# Mutants of a minibinder against a SufBD core domain protein

Target, a bacterial SUF system FeS cluster assembly SufBD core domain-containing protein: MNLHIGSRYSRFESLSRLIGEGGRSDLLAVAVAKKQQEFDARTLQDHVSPHTASDLLYKNALDDRARTIFGGLIRVEPHAHFTDAYQKVRNLLLSDDAEANSMPGLEILADNVRCTHGATSGQLDEDELFYLRTRGIPVSVAQRLIVTGFLDEVIQRLNHPAIGDHVHRLIEEKSAA

Starting binder, 68 residues: SRAAALQAEAREVAREFLEELGPGAEARVLRPEESPFRFTKRGDDDLHVATIRFIDRDGRPFYFAIIV

Predicted structure:
Amino acid sequence: MNLHIGSRYSRFESLSRLIGEGGRSDLLAVAVAKKQQEFDARTLQDHVSPHTASDLLYKNALDDRARTIFGGLIRVEPHAHFTDAYQKVRNLLLSDDAEANSMPGLEILADNVRCTHGATSGQLDEDELFYLRTRGIPVSVAQRLIVTGFLDEVIQRLNHPAIGDHVHRLIEEKSAA
Amino acid sequence: SRAAALQAEAREVAREFLEELGPGAEARVLRPEESPFRFTKRGDDDLHVATIRFIDRDGRPFYFAIIV
Repeated sequence: MNLHIGSRYSRFESLSRLIGEGGRSDLLAVAVAKKQQEFDARTLQDHVSPHTASDLLYKNALDDRARTIFGGLIRVEPHAHFTDAYQKVRNLLLSDDAEANSMPGLEILADNVRCTHGATSGQLDEDELFYLRTRGIPVSVAQRLIVTGFLDEVIQRLNHPAIGDHVHRLIEEKSAA
Repeated sequence: SRAAALQAEAREVAREFLEELGPGAEARVLRPEESPFRFTKRGDDDLHVATIRFIDRDGRPFYFAIIV
């Protein structure tokens, strides 16, 4: 799992080659960007052998004038039959000036492939914020709760409480800054 | 320094993981050249990465990277 919370600019590159039959590769990432931070992620999930699986879940929370770029490819090579591949990128825009550019891609050259890819971007739900405010929660706290809930799907996928607790603490520290 | 604080954080995460899983688990903070990931900065920007390699009791490796 990758936790992106700092630097003004970073480029992340990951190549996963699934060469062993029955192999599995999971990529989990969380990014929290503020100010003028820019995070660029480029990934390749390359299914070379049959009966392999890959799963990518990348969530970005973007405030101020922060930007993300995601360029990801799922490739299923010839004869890599019975591939199960998943790529999900989700962006939460906390300001009108934040920007997410996500370009997921597929190249499927084999049979019996189950593959899903997608990227979505959404703004804070004003109805959800209003609901929390009617419960007496201050706006700044309500926003942090929504961000934490949005990112928690990735953290829960780790299934390691000690690591998850550290990730939650670092996200909270970044959000409060 | 921020680099030293990040290394201390990574060692704490590794220690707590070993306590949680007990004997047969491994956790080690990697040197930059040992990381399976590439991180690139722009110009003289400040970029610090700590990567921890974990091995659970089943011998399965996984990585946790903190980028600040």

The site combined strand edges with a helix face. Binder strand 4 paired with the target backbone from M1 to G6, and strand 2 with target R11 and E13. Binder helix 1 lay against the target helix bearing I163, H166 and L170.

Nothing was measured: all structures and effects on binding were computed predictions. Below, residues belong to the binder unless marked as the target's.

## E20Y and A65T

E20, in helix 1, hydrogen-bonded to the backbone of target A162. A65, in strand 4, paired with target M1 and L3 and touched target N2. When both mutations went in, predicted affinity fell, and the start remained the running best.

T65 added a hydrogen bond to target N2, while Y20 rested on target H160 and P161. Losing glutamate's bond near the start of the target helix may have outweighed these gains.

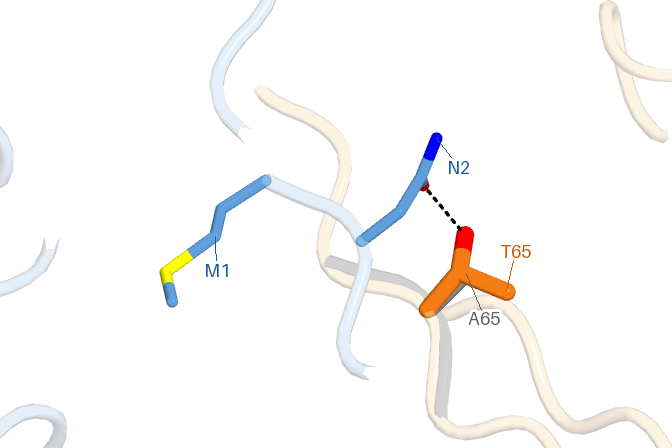
A65T beside target M1 and N2, with the old side chain gray, the new one orange and target residues blue. Only one of the repeated predictions is pictured each time, with dashes for its possible hydrogen bonds; some don't hold up in repeat predictions, and the text doesn't count them.

## E12L and R42V

E12, in helix 1, touched target H166. Loop residue R42 lay against target Y9 and formed a salt bridge with target E38. The prediction for this pair: unfavorable.

Both new side chains kept the packing, but valine could not form the salt bridge, a plausible source of the loss.

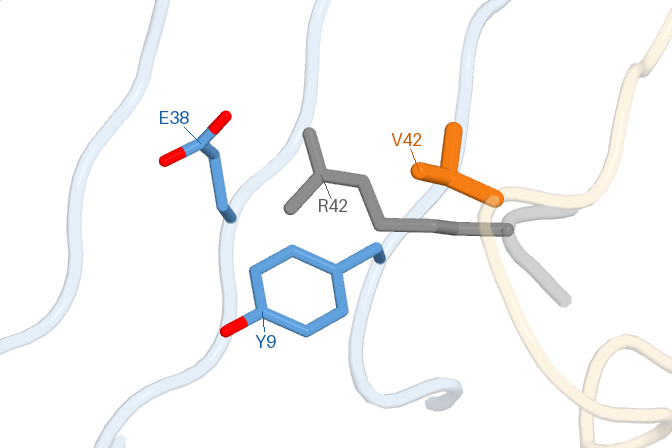
R42V with target Y9 and E38.

## A65Y and V68S

In strand 4, A65 sat against target N2, and V68 against target I5. With these mutations, predicted binding weakened sharply.

The mutant could not be placed reliably on the target. Tyrosine may have been too bulky for the paired strands, though neither mutation was tested alone.

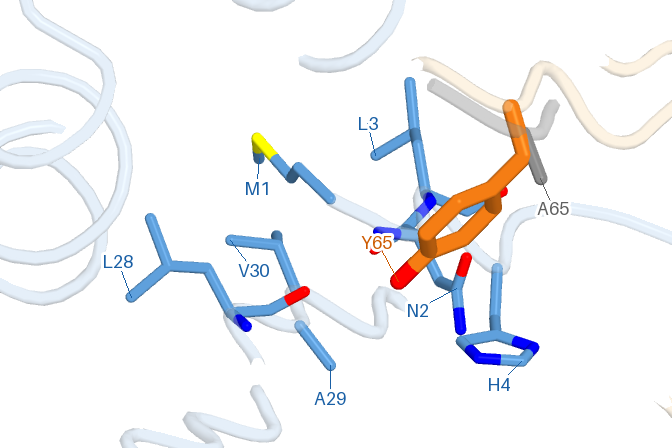
A65Y laid onto the earlier design's pose, with target M1 to H4 and L28 to V30.

## T40P and I67N

T40, in strand 2, paired with target R11. I67, in strand 4, paired with target L3, I5 and G6 and touched target H4. According to the model, these mutations left binding about the same, and they were not kept.

Proline, which has no amide hydrogen, lost the backbone bond but touched target R11 and E13. The R42 salt bridge also disappeared. N67 added hydrogen bonds to target S7 and S10, possibly compensating.

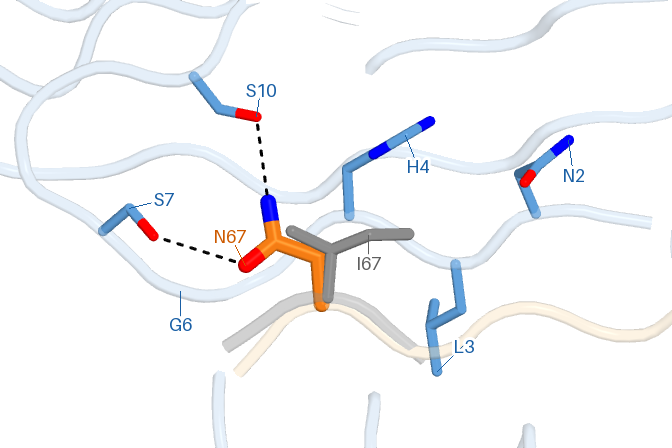
I67N among target residues including H4, S7 and S10.

## R38Y and T40Y

In strand 2, R38 paired with and leaned on target E13, while T40 paired with target R11. This mutant looked like a wash in the prediction, so the start stayed the running best.

Both backbone bonds survived. Y38 lost the packing on target E13, while Y40 touched target R11 and hydrogen-bonded to target E13, perhaps an even trade.

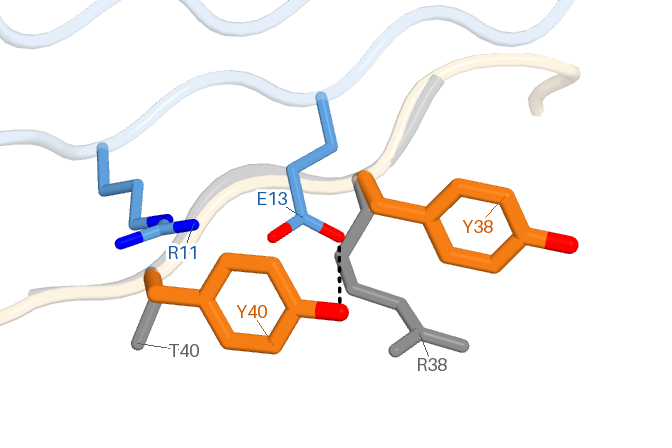
T40Y and R38Y with target R11 and E13.

## E12A and A65N

E12 rested on target H166, and A65 on target N2. With the binder carrying both mutations, the complex was expected to be more stable, and this became the running best.

A12 only grazed target H166. N65 kept the strand pairing and hydrogen-bonded to target N2, and R38 gained a salt bridge with target E13. T65 had also bonded to target N2, so that bond did not guarantee a gain. Asparagine's shape or alanine's preference for helices may have helped.

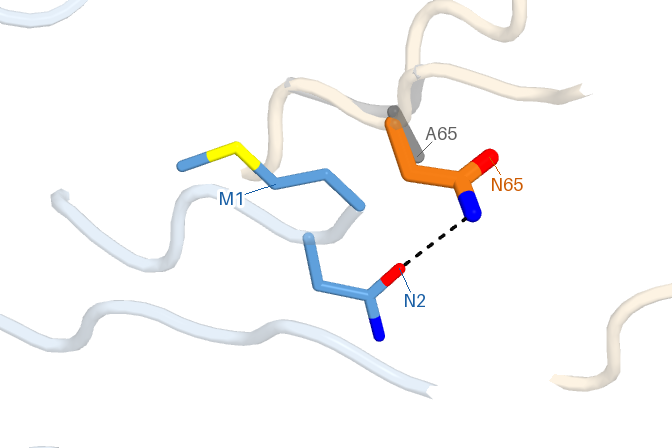
A65N with target M1 and N2.

## E9Q and N65S

E9, in helix 1, hydrogen-bonded to target H166, formed a salt bridge with target R169 and touched target L170. N65 bonded to target N2. When these mutations were introduced, modelled affinity fell.

S65 preserved asparagine's contacts. Q9 held only target H166, and E16 lost contact with that histidine, suggesting that the cost arose along the helix.

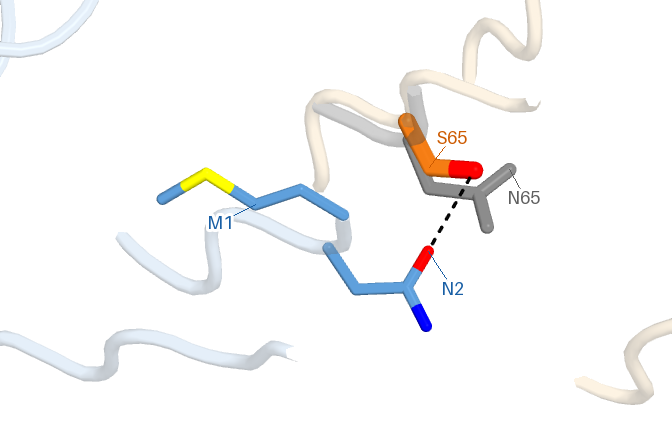
N65S with target M1 and N2.

## L21Q and F64L

L21, in helix 1, had no lasting target contact. F64, in strand 4, touched target M1, L3, I163 and V167. The computed verdict: favorable, and both mutations were carried forward.

Q21 brushed target H160, and L64 kept only target M1. Elsewhere, V13, D56 and F62 gained contacts with target I163, H160 and L158, respectively. The smaller leucine may have let its neighbors settle closer, but its own contacts did not explain the gain.

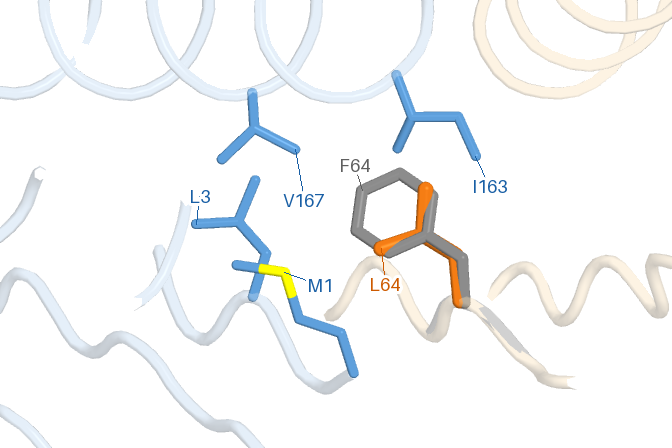
F64L with target M1, L3, I163 and V167.

## F17L and D56S

F17, in helix 1, lay against target H160 and I163. D56, in strand 3, also touched target H160. With this pair, predicted binding became much weaker.

L17 reached only target I163, S56 made no lasting contact, and V13 and F54 came off target I163. Shrinking two side chains together probably loosened this cluster.

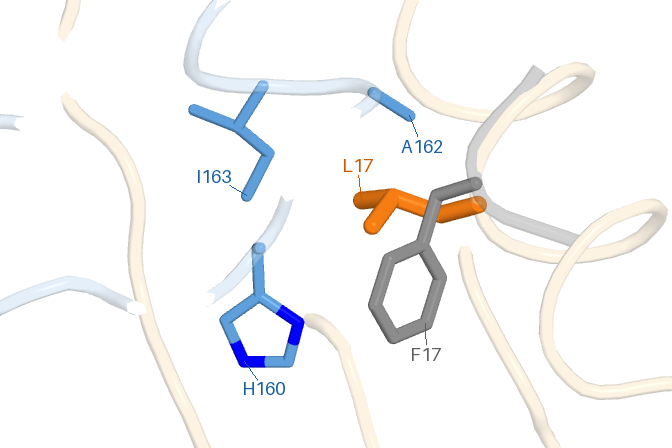
F17L with target H160, A162 and I163.

## K41G and V68S

Loop residue K41 grazed target Y9, and the terminal V68 rested on target I5. According to the model, the mutations increased binding, giving a new running best.

G41 and S68 made only glancing contacts. D46 gained packing on target S7, and E16 replaced E9 in the salt bridge with target R169. Glycine may have let the loop fit better. The tolerance of S68 here also pointed to tyrosine as the problem in the A65Y mutant.

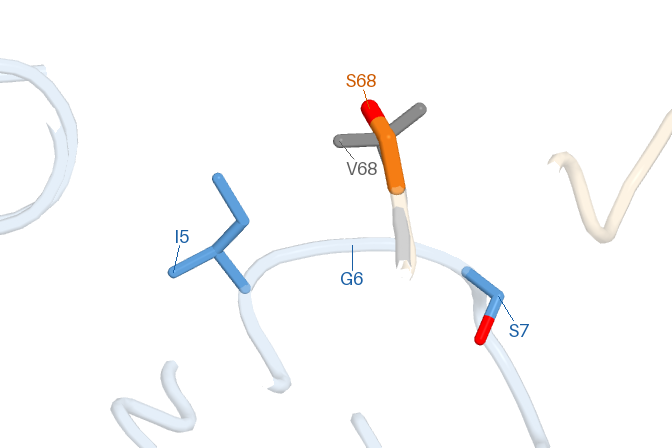
V68S with target I5, G6 and S7.

## I67F and S68V

The I67 side chain touched target N2 and H4, while S68 skimmed target G6 and S7. In the model, this mutant looked like a step backward.

F67 kept the backbone bonds and also reached target F12, V68 regained target I5, and target R169 switched back to E9. The added packing did not explain the loss.

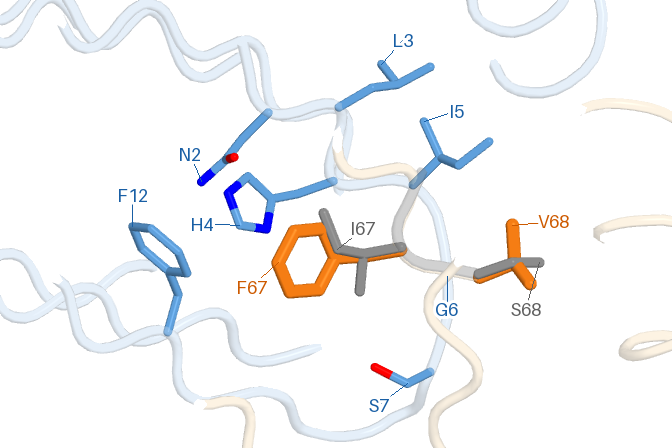
I67F and S68V with target N2 to S7 and F12.

## E20L and L47H

E20 touched target P161 and A162, bonding to the latter's backbone. Loop residue L47 touched target S7. Once the binder acquired these mutations, the complex was predicted to be less stable.

H47 added a hydrogen bond to target S10, but L20 merely rested on target A162. As with tyrosine, the missing bond from position 20 was a likely cost.

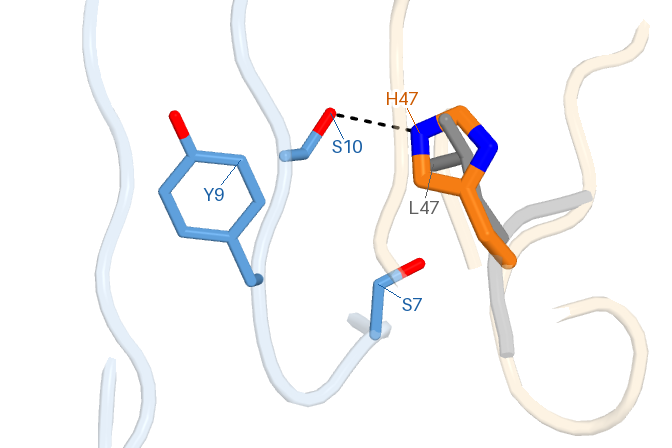
L47H with target S7, Y9 and S10.

## N65D and I66A

In strand 4, N65 bonded to target N2, and I66 lay against target L170. When both mutations went in, predicted affinity fell steeply.

D65 retained asparagine's contacts, whereas A66 lost target L170 and scarcely reached target L3. Lost hydrophobic packing seemed the likelier cause, although the new charge at 65 could also have hurt.

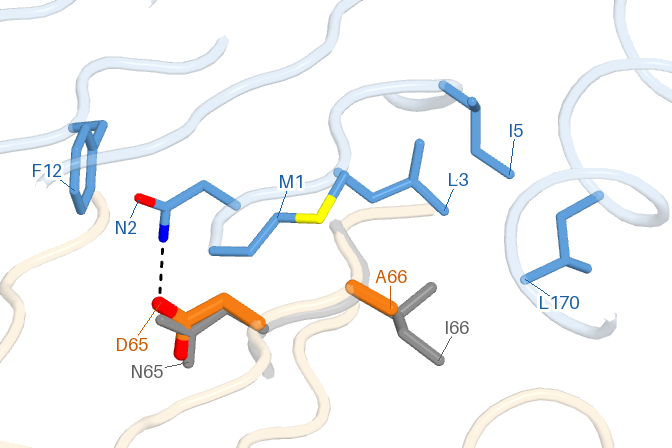
N65D and I66A among target residues including N2, L3 and L170.

## F62Y and Y63E

In strand 4, F62 touched target H160 and I163, and Y63 paired with target M1. The predicted effect on binding: strongly unfavorable.

Both positions kept those contacts, and Y62 added target L158, although V13 came off target I163. The contacts left so large a drop unexplained. Burying a hydroxyl, or placing glutamate in a strand better suited to tyrosine, may have contributed.

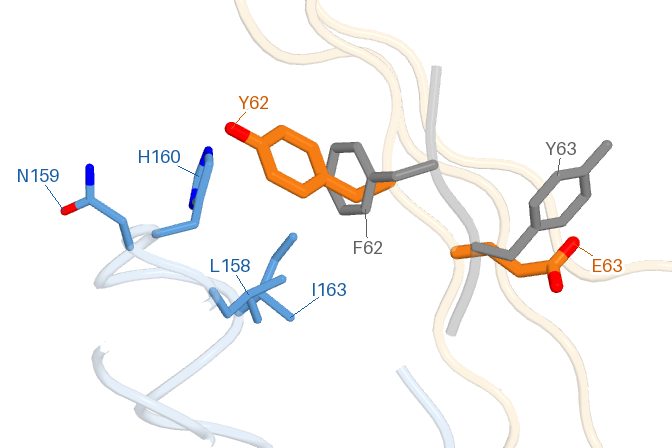
F62Y and Y63E with target L158, N159, H160 and I163.

## E20W and R42W

E20 bonded to the backbone of target A162, and R42 engaged target Y9 and E38. With two tryptophans there, modelled binding weakened.

W20 lay on target P161 and A162, and W42 on target R8 and Y9. The rings apparently could not make up for the lost hydrogen bond and salt bridge.

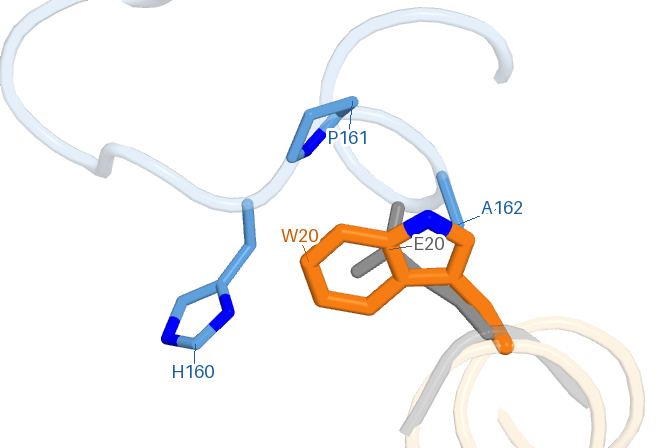
E20W with target H160, P161 and A162.

## The design with E12A, L21Q, K41G, F64L, A65N and V68S

The overall best carried these six mutations and was predicted to bind far better than the start, with a confidently modelled interface.

Its sequence: SRAAALQAEARAVAREFLEEQGPGAEARVLRPEESPFRFTGRGDDDLHVATIRFIDRDGRPFYLNIIS

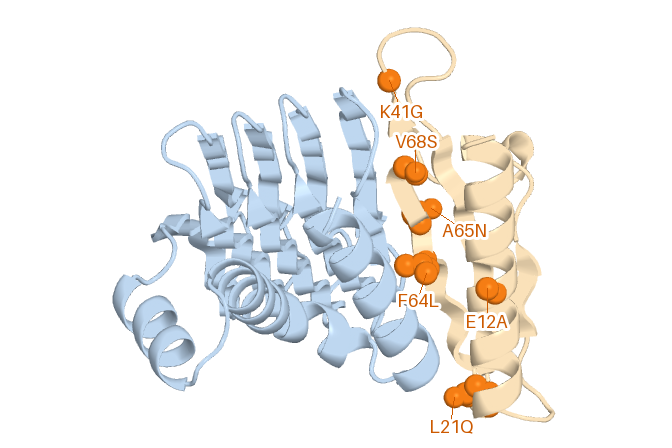
The final complex, with the target pale blue, the binder pale orange and side chains that differ from the start as orange spheres.

The predictions favored a binder that paired with both target strand edges, through positions 38 and 40 on one side and 63, 65 and 67 on the other. Strand 2 tolerated tyrosines, while strand 4 did best with Y63, L64, N65, I67 and S68. Against the target helix and nearby target H160, the favored side chains were hydrophobic: V13, F17, F54, F62 and I66. Around them, the predictions favored glutamates at 9 and 16 for target H166 and R169, glutamate at 20 for the backbone of target A162, and arginine at 42 for target E38.

Because mutations came in pairs, individual blame remained an inference. Even so, the predictions argued against shrinking 17 or 66, putting aromatic rings at 65 or 67, making 62 and 63 more polar together, or trading the polar bonds at 20 and 42 for hydrophobic packing.